# Fitting a minibinder to a mixed polar and nonpolar site on MazF

A surface that mixes hydrophobic and charged side chains poses a chemical problem: a binder must cover the greasy groups without stranding the charges away from water. The site studied here, on the mRNA interferase MazF from Burkholderiaceae, was of this kind. A 65-residue minibinder was edited in steps, each made on and compared with the best design so far, called the reference. No binding was measured; all structures and outcomes were computed predictions.

Target sequence: MKDGIPDAGDVVRLHVGPSRGNEQDGYRAVLVISDIVMNDITGRFTGLPITSKIRGWETEVPITSLKRPGVALVDQLRSWSHVHRELAFRGETVTKEELDAAKYAIRAFLQL

Starting binder: MRDFDEVFALFEAALSIMSANPEDLPESARESLRRMAAELDPFDEYPEARELKERAEEILRRLEE

Predicted structure:
């Protein structure tokens, strides 16, 4: 994450308000998929939430390079603002292999 | 190092957005444009890459006016 701008492969944390069906209140880890150039000019980023609740679903991509293992959730692909939202970054990035696997899974999920 | 096809598609899309909305560009857009031009340097043998660099430089000049 350079100059506060998320880049593909970064794991950022953002505060999520009350919601159902995911981690409740608190910070959620998100794997950034979109490139820093596009994120910069749009003020947004696209990514996959990461959870430690592993269910073995085909839409889960293993993320084992972080301190706590988990899965990225392809079926919860989402865009967020990084200019109107405070992001926390602790220097966590996934491996190229993990990022490529996530991208492959997204392509399959969206039939691209 | 990313493949030319990946770099071209991404930068072409980014430059199209920047050209359509020059008034909305963040201050950091100048650094992003310089970074794009530098990443295209290994592909100078391709006319398409040189054209993208020229587009990025044109937007940079406009932002400095």
């Amino acid at each position: 994450m350079k100059d506060g701008i998320p880049d593909a492969g970064d794991v950022v944390r953002l505060h999520v308000g009350p919601s159902r069906g995911n981690e409740q209140d608190g910070y959620r880890a998100v794997l950034v998929i979109s490139d820093i150039v596009m994120n910069d000019i749009t003020g947004r980023f696209t990514g996959l939430p990461i959870t430690s609740k592993i269910r073995g679903w085909e839409t889960e991509v293993p993320i084992t390079s972080l301190k706590r293992p988990g899965v990225a959730l392809v079926d919860q692909l989402r865009s967020w603002s990084h200019v109107h939202r405070e992001l926390a970054f602790r220097g966590e990035t996934v491996t190229k292999e993990e990022l490529d696997a996530a991208k492959y899974a997204i392509r399959a999920f969206l039939q691209l | 190092m990313r493949d030319f096809d990946e770099v071209f598609a991404l930068f072409e899309a980014a430059l199209s957005i920047m050209s359509a909305n020059p008034e909305d560009l963040p201050e950091s857009a100048r650094e992003s444009l310089r970074r794009m031009a530098a990443e295209l340097d290994p592909f100078d043998e391709y006319p398409e890459a040189r054209e993208l660099k020229e587009r990025a430089e044109e937007i940079l000049r406009r932002l400095e006016e």

In the starting model, the binder's R2 formed a salt bridge with the target's D35. From binder helix 1, L10 lay against target D35, I17 against M38 and I41, and M18 against I41. The binder's loop residue P26 rested on target D40 and I41. From helix 2, S28 and S32 hydrogen-bonded to target D40, M36 met V37, and R35 sat near the similarly charged K2.

## Helix 1 of the binder

Step 1 combined I17Y with A29V, and in silico the pair lowered affinity for the target. The binder's I17 had nestled against target M38 and I41, while A29, in helix 2, had only grazed D40. Both replacements were larger and may have crowded the interface, but the variant could not be placed reliably, and neither edit could be blamed alone.

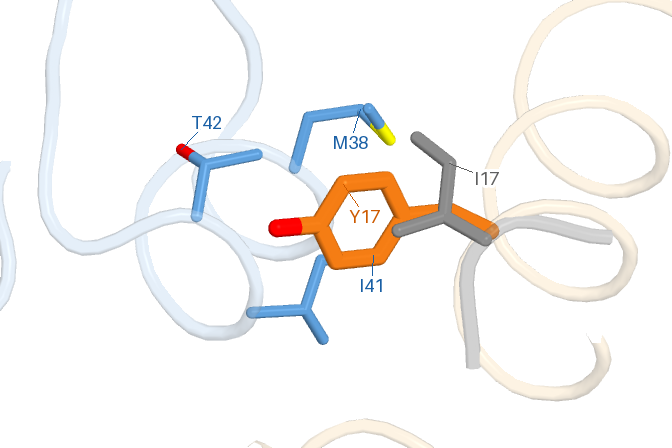
I17Y near target M38, I41 and T42, with the old side chain in gray, the new one in orange and the target's residues in blue. Each close-up shows one of several predicted models, with close polar atoms joined by dashes; some don't hold up in repeat predictions, and the text doesn't count them.

In step 2, the affinity of the variant carrying L10Y and A14K was estimated to be lower than that of the reference. Binder L10 had leaned on target D35, and A14 had lightly brushed V37, M38 and I41. Burying a lysine among those nonpolar groups would probably be costly, although the paired edits and the lack of a dependable bound model left the cause open.

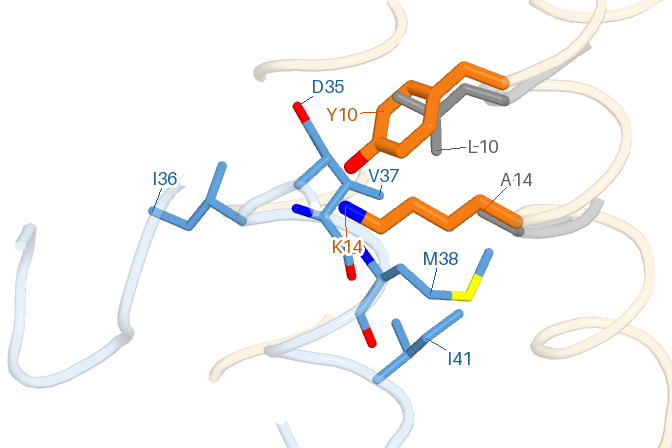
L10Y and A14K, laid onto the earlier design's pose, with target D35, I36, V37, M38 and I41.

When F4Y was introduced in step 3, the prediction was looser binding. The binder's F4, early in helix 1, had no persistent contact with the target, and the edit added only a hydroxyl group. The variant had no convincing placement, a result that the contacts did not explain.

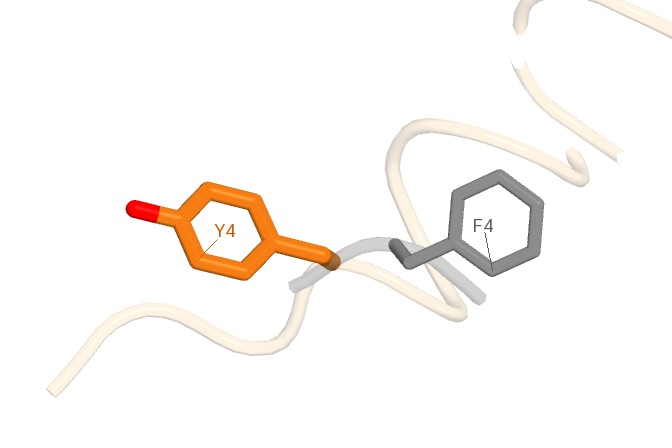
F4Y on the binder, with no target residue close enough to be drawn.

## Around the target's D40 and D35

Step 4 evaluated S28N, and the result was a looser predicted binder than the reference. Serine at this helix 2 position had hydrogen-bonded to target D40. Asparagine can also donate hydrogen bonds, but its amide is bulkier and reaches farther, so it may have fitted this carboxylate poorly. No trustworthy complex emerged to confirm that reading.

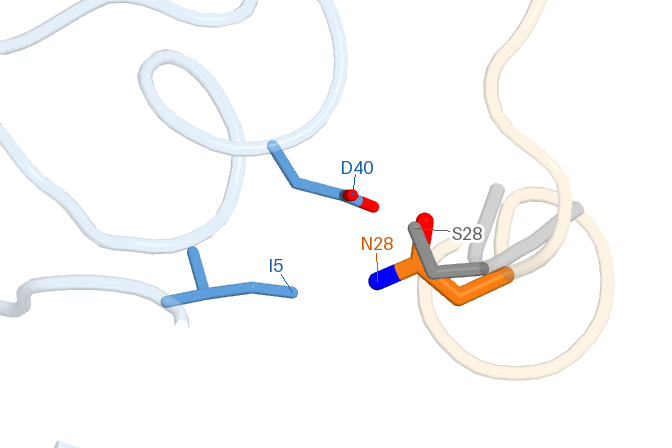
S28N, laid onto the earlier design's pose, with target I5 and D40.

Step 5 paired S28N with S32I, and the computed effect was reduced target engagement. The edits removed the helix 2 hydroxyls that had bonded to target D40, and the binder's position became uncertain. Isoleucine offers a carboxylate no side-chain hydrogen bond, but S28N had been unfavorable alone, so the share due to S32I was unknown.

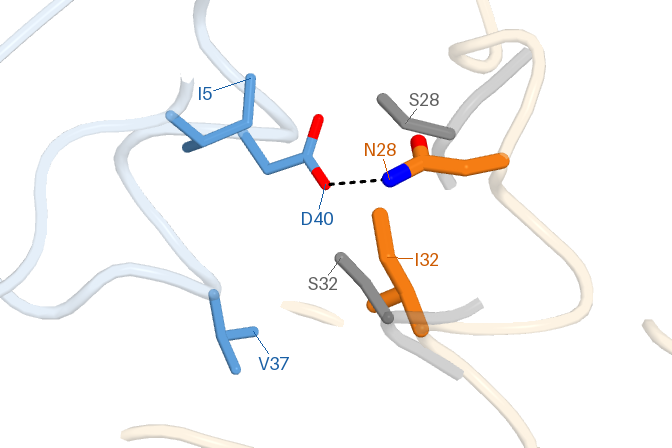
S32I and S28N beside target I5, V37 and D40.

In step 6, R2L was expected from the modelling to lower affinity. The arginine, in the binder's N-terminal loop, had paired with the negative charge of target D35. Leucine is shorter and neutral, so loss of that salt bridge was the likely cause, although the variant's own contacts could not be established.

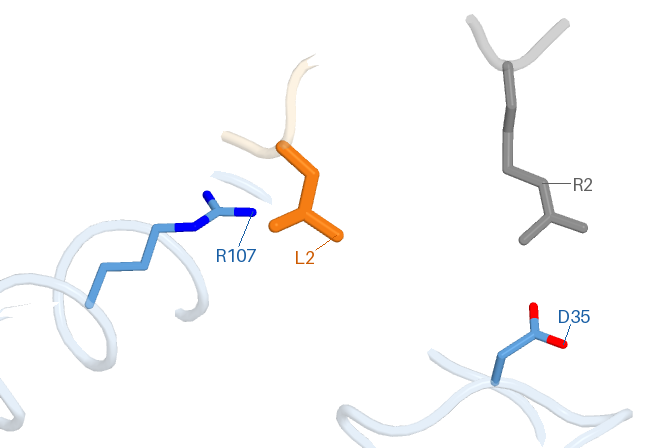
R2L, laid onto the earlier design's pose, with target D35 and R107.

The step 7 variant, with A14M and S28Y, had an estimated affinity below that of the reference. Methionine added bulk where binder A14 had just reached target V37, M38 and I41, and tyrosine put a large ring where S28 had bonded to D40. Either could have obstructed the fit, and no reliable arrangement was found. The starting design remained the reference.

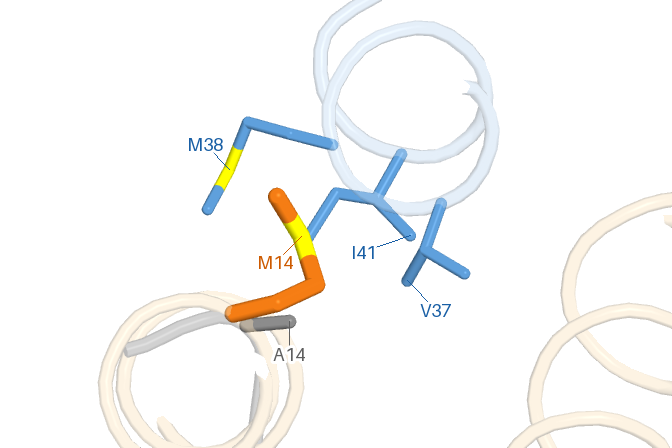
A14M, laid onto the earlier design's pose, with target V37, M38 and I41.

Introducing S32T and E45G in step 8 gave tighter predicted binding. In helix 2, T32 kept the hydrogen bond to target D40 and also packed against V37, as suits a side chain bearing both a hydroxyl and a methyl group. Nearby, binder R35 gained packing against target K2. Binder position 45, in a loop, made no lasting target contact before or after. The contacts pointed toward S32T, but the step did not separate the edits, and both were carried into the new reference.

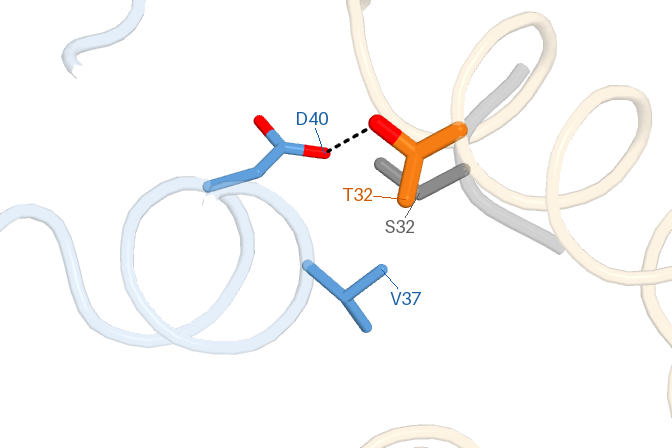
S32T beside target V37 and D40.

Under evaluation in step 9 were R2Y and I17T, which produced a far looser binder in the model. The first edit removed the charge that had paired with target D35. The second put a smaller, more polar side chain where helix 1 had covered target M38 and I41. Both losses plausibly mattered, but the variant yielded no credible complex.

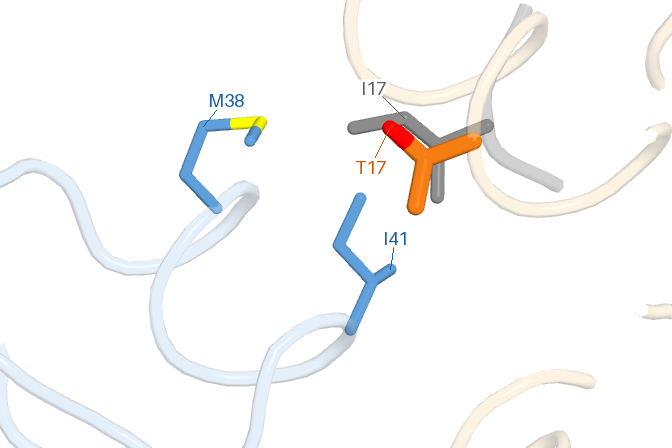
I17T beside target M38 and I41.

## The polar side chains of helix 2

The computed effect of E31N in step 10 was greatly improved target engagement. The binder's glutamate had only skimmed target D3, and the asparagine did the same. Charges act at a distance, however, so removing a carboxylate near D3 probably relieved repulsion. The close approach of like charges between binder R35 and target K2 also disappeared. E31N joined S32T and E45G in the reference.

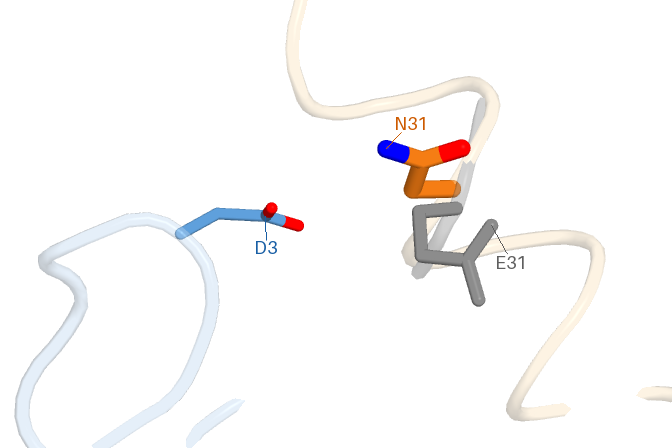
E31N beside target D3.

In step 11, S28Y sharply lowered affinity in silico. Now tested alone, the edit replaced the binder serine that hydrogen-bonded to target D40, and the variant found no well-defined position on the target. Tyrosine has a hydroxyl too, but holds it at the far end of a rigid ring. Together with S28N, this suggested that position 28 needed a short donor.

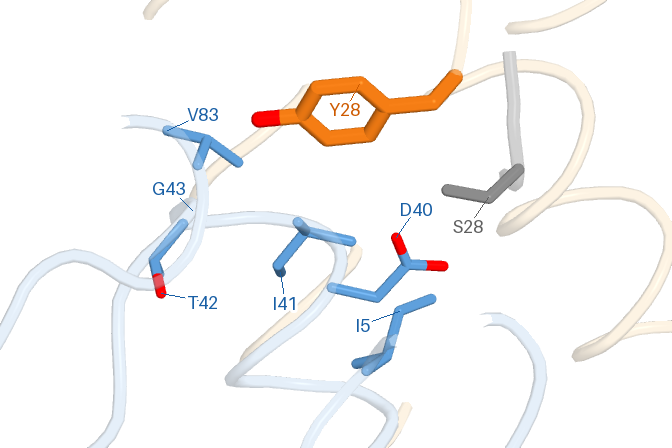
S28Y among target residues including I5, D40, I41 and V83.

For the R35Q variant of step 12, affinity was estimated to be far below that of the reference. In the reference, binder R35 lay along target K2 and formed a salt bridge with D3. Glutamine kept only a glancing contact with K2. Arginine's length and positive charge apparently both suited this target loop, despite the neighboring lysine.

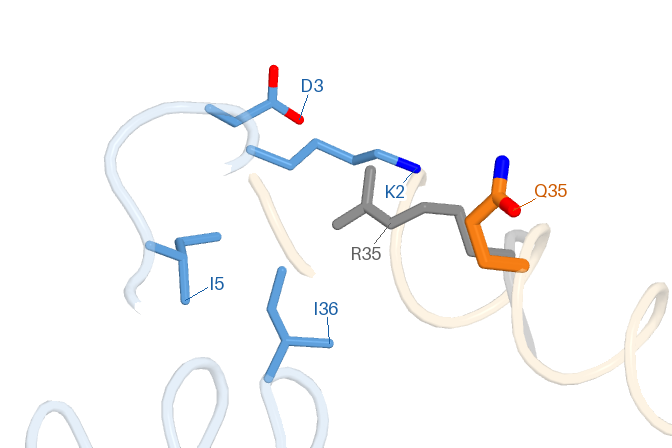
R35Q with target K2, D3, I5 and I36.

## The charged rim and the hydrophobic patch

When R2Y was introduced alone in step 13, much looser binding was predicted. The binder's tyrosine gave up the salt bridge with target D35, instead packing against K96 and D100 and hydrogen-bonding to D100. These new contacts did not seem to repay the loss. As with R2L, the simplest inference was that position 2 needed its positive charge.

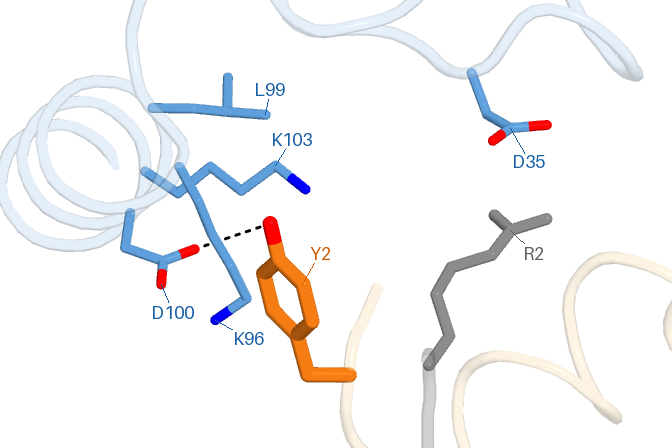
R2Y with target D35, K96, L99, D100 and K103.

Step 14 examined T32V, and the resulting binder was modelled as far looser than the reference. Binder T32 had touched target V37 while hydrogen-bonding to D40. Valine has nearly the same shape, with a methyl in place of the hydroxyl. The comparison therefore implicated the hydrogen bond, although the variant's bound geometry was too uncertain to inspect.

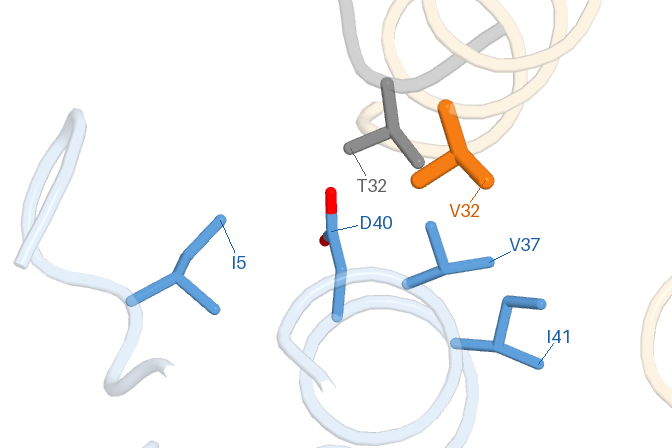
T32V with target I5, V37, D40 and I41.

In step 15, the predicted effect of I17Y with L25F was strongly reduced engagement. The binder's Y17 still met target I41 but exchanged M38 for T42. In the binder's loop, F25 reached I41, whereas leucine had made no consistent contact, and the adjacent P26 lost its packing on D40. The rings may have disturbed a close fit, though their separate effects were unresolved.

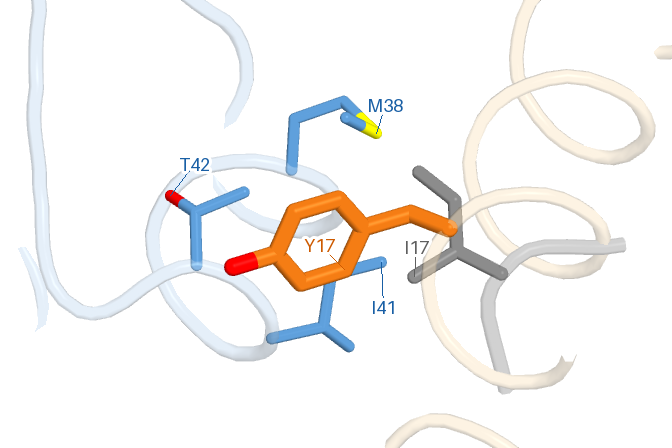
I17Y with target M38, I41 and T42.

In step 16, N31D was calculated to lower affinity by a wide margin. The binder's asparagine had made only slight contact with target D3, whereas aspartate set a negative charge close to it. Because the two side chains are almost equal in size, repulsion was the likely explanation, in agreement with the earlier gain on removing glutamate here. The reference was kept.

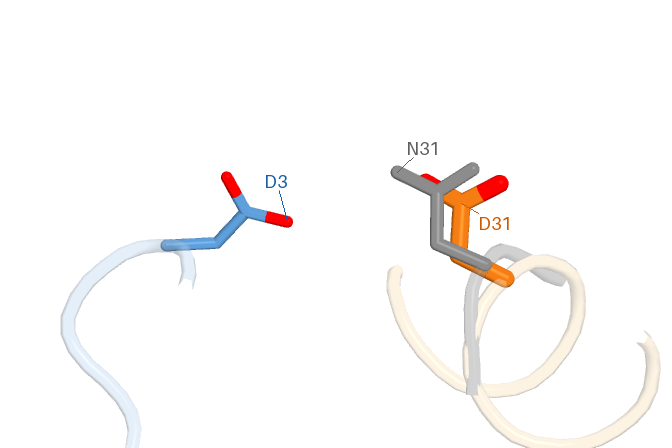
N31D beside target D3.

## The interface as a whole

The best design was the one reached in step 10, carrying E31N, S32T and E45G. Its predicted binding was far better than that of the starting design, and its interface was modelled with confidence.

Final binder: MRDFDEVFALFEAALSIMSANPEDLPESARNTLRRMAAELDPFDGYPEARELKERAEEILRRLEE

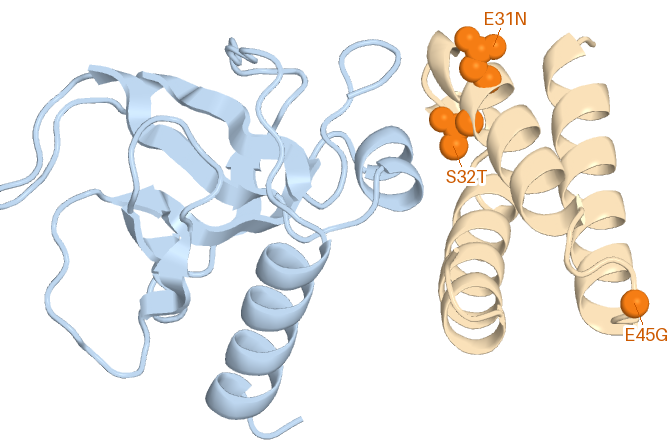
The whole final complex, with the target in pale blue, the binder in pale orange and the side chains that differ from the start as orange spheres.

The predictions favored a binder that covered the target's V37, M38 and I41 with nonpolar, nonaromatic side chains. Binder L10, I17, M18 and M36 supplied this cover, with P26 resting on target D40. The evidence here was indirect, since L10 and I17 were changed only alongside other edits and the rest were never varied. Combinations that placed tyrosine at binder position 10 or 17, threonine at 17, or a long side chain at 14 all fared worse.

The clearest predicted preferences concerned the target's aspartates. Target D35 was best served by arginine at binder position 2, and D3 by arginine at 35 with a neutral asparagine at 31. Target D40 favored small hydroxyl-bearing partners: serine at binder position 28 and threonine at 32, the latter also reaching V37. The changes to avoid, on these predictions, were removing either arginine, enlarging residue 28, losing the hydroxyl at 32 and placing an acidic side chain at 31.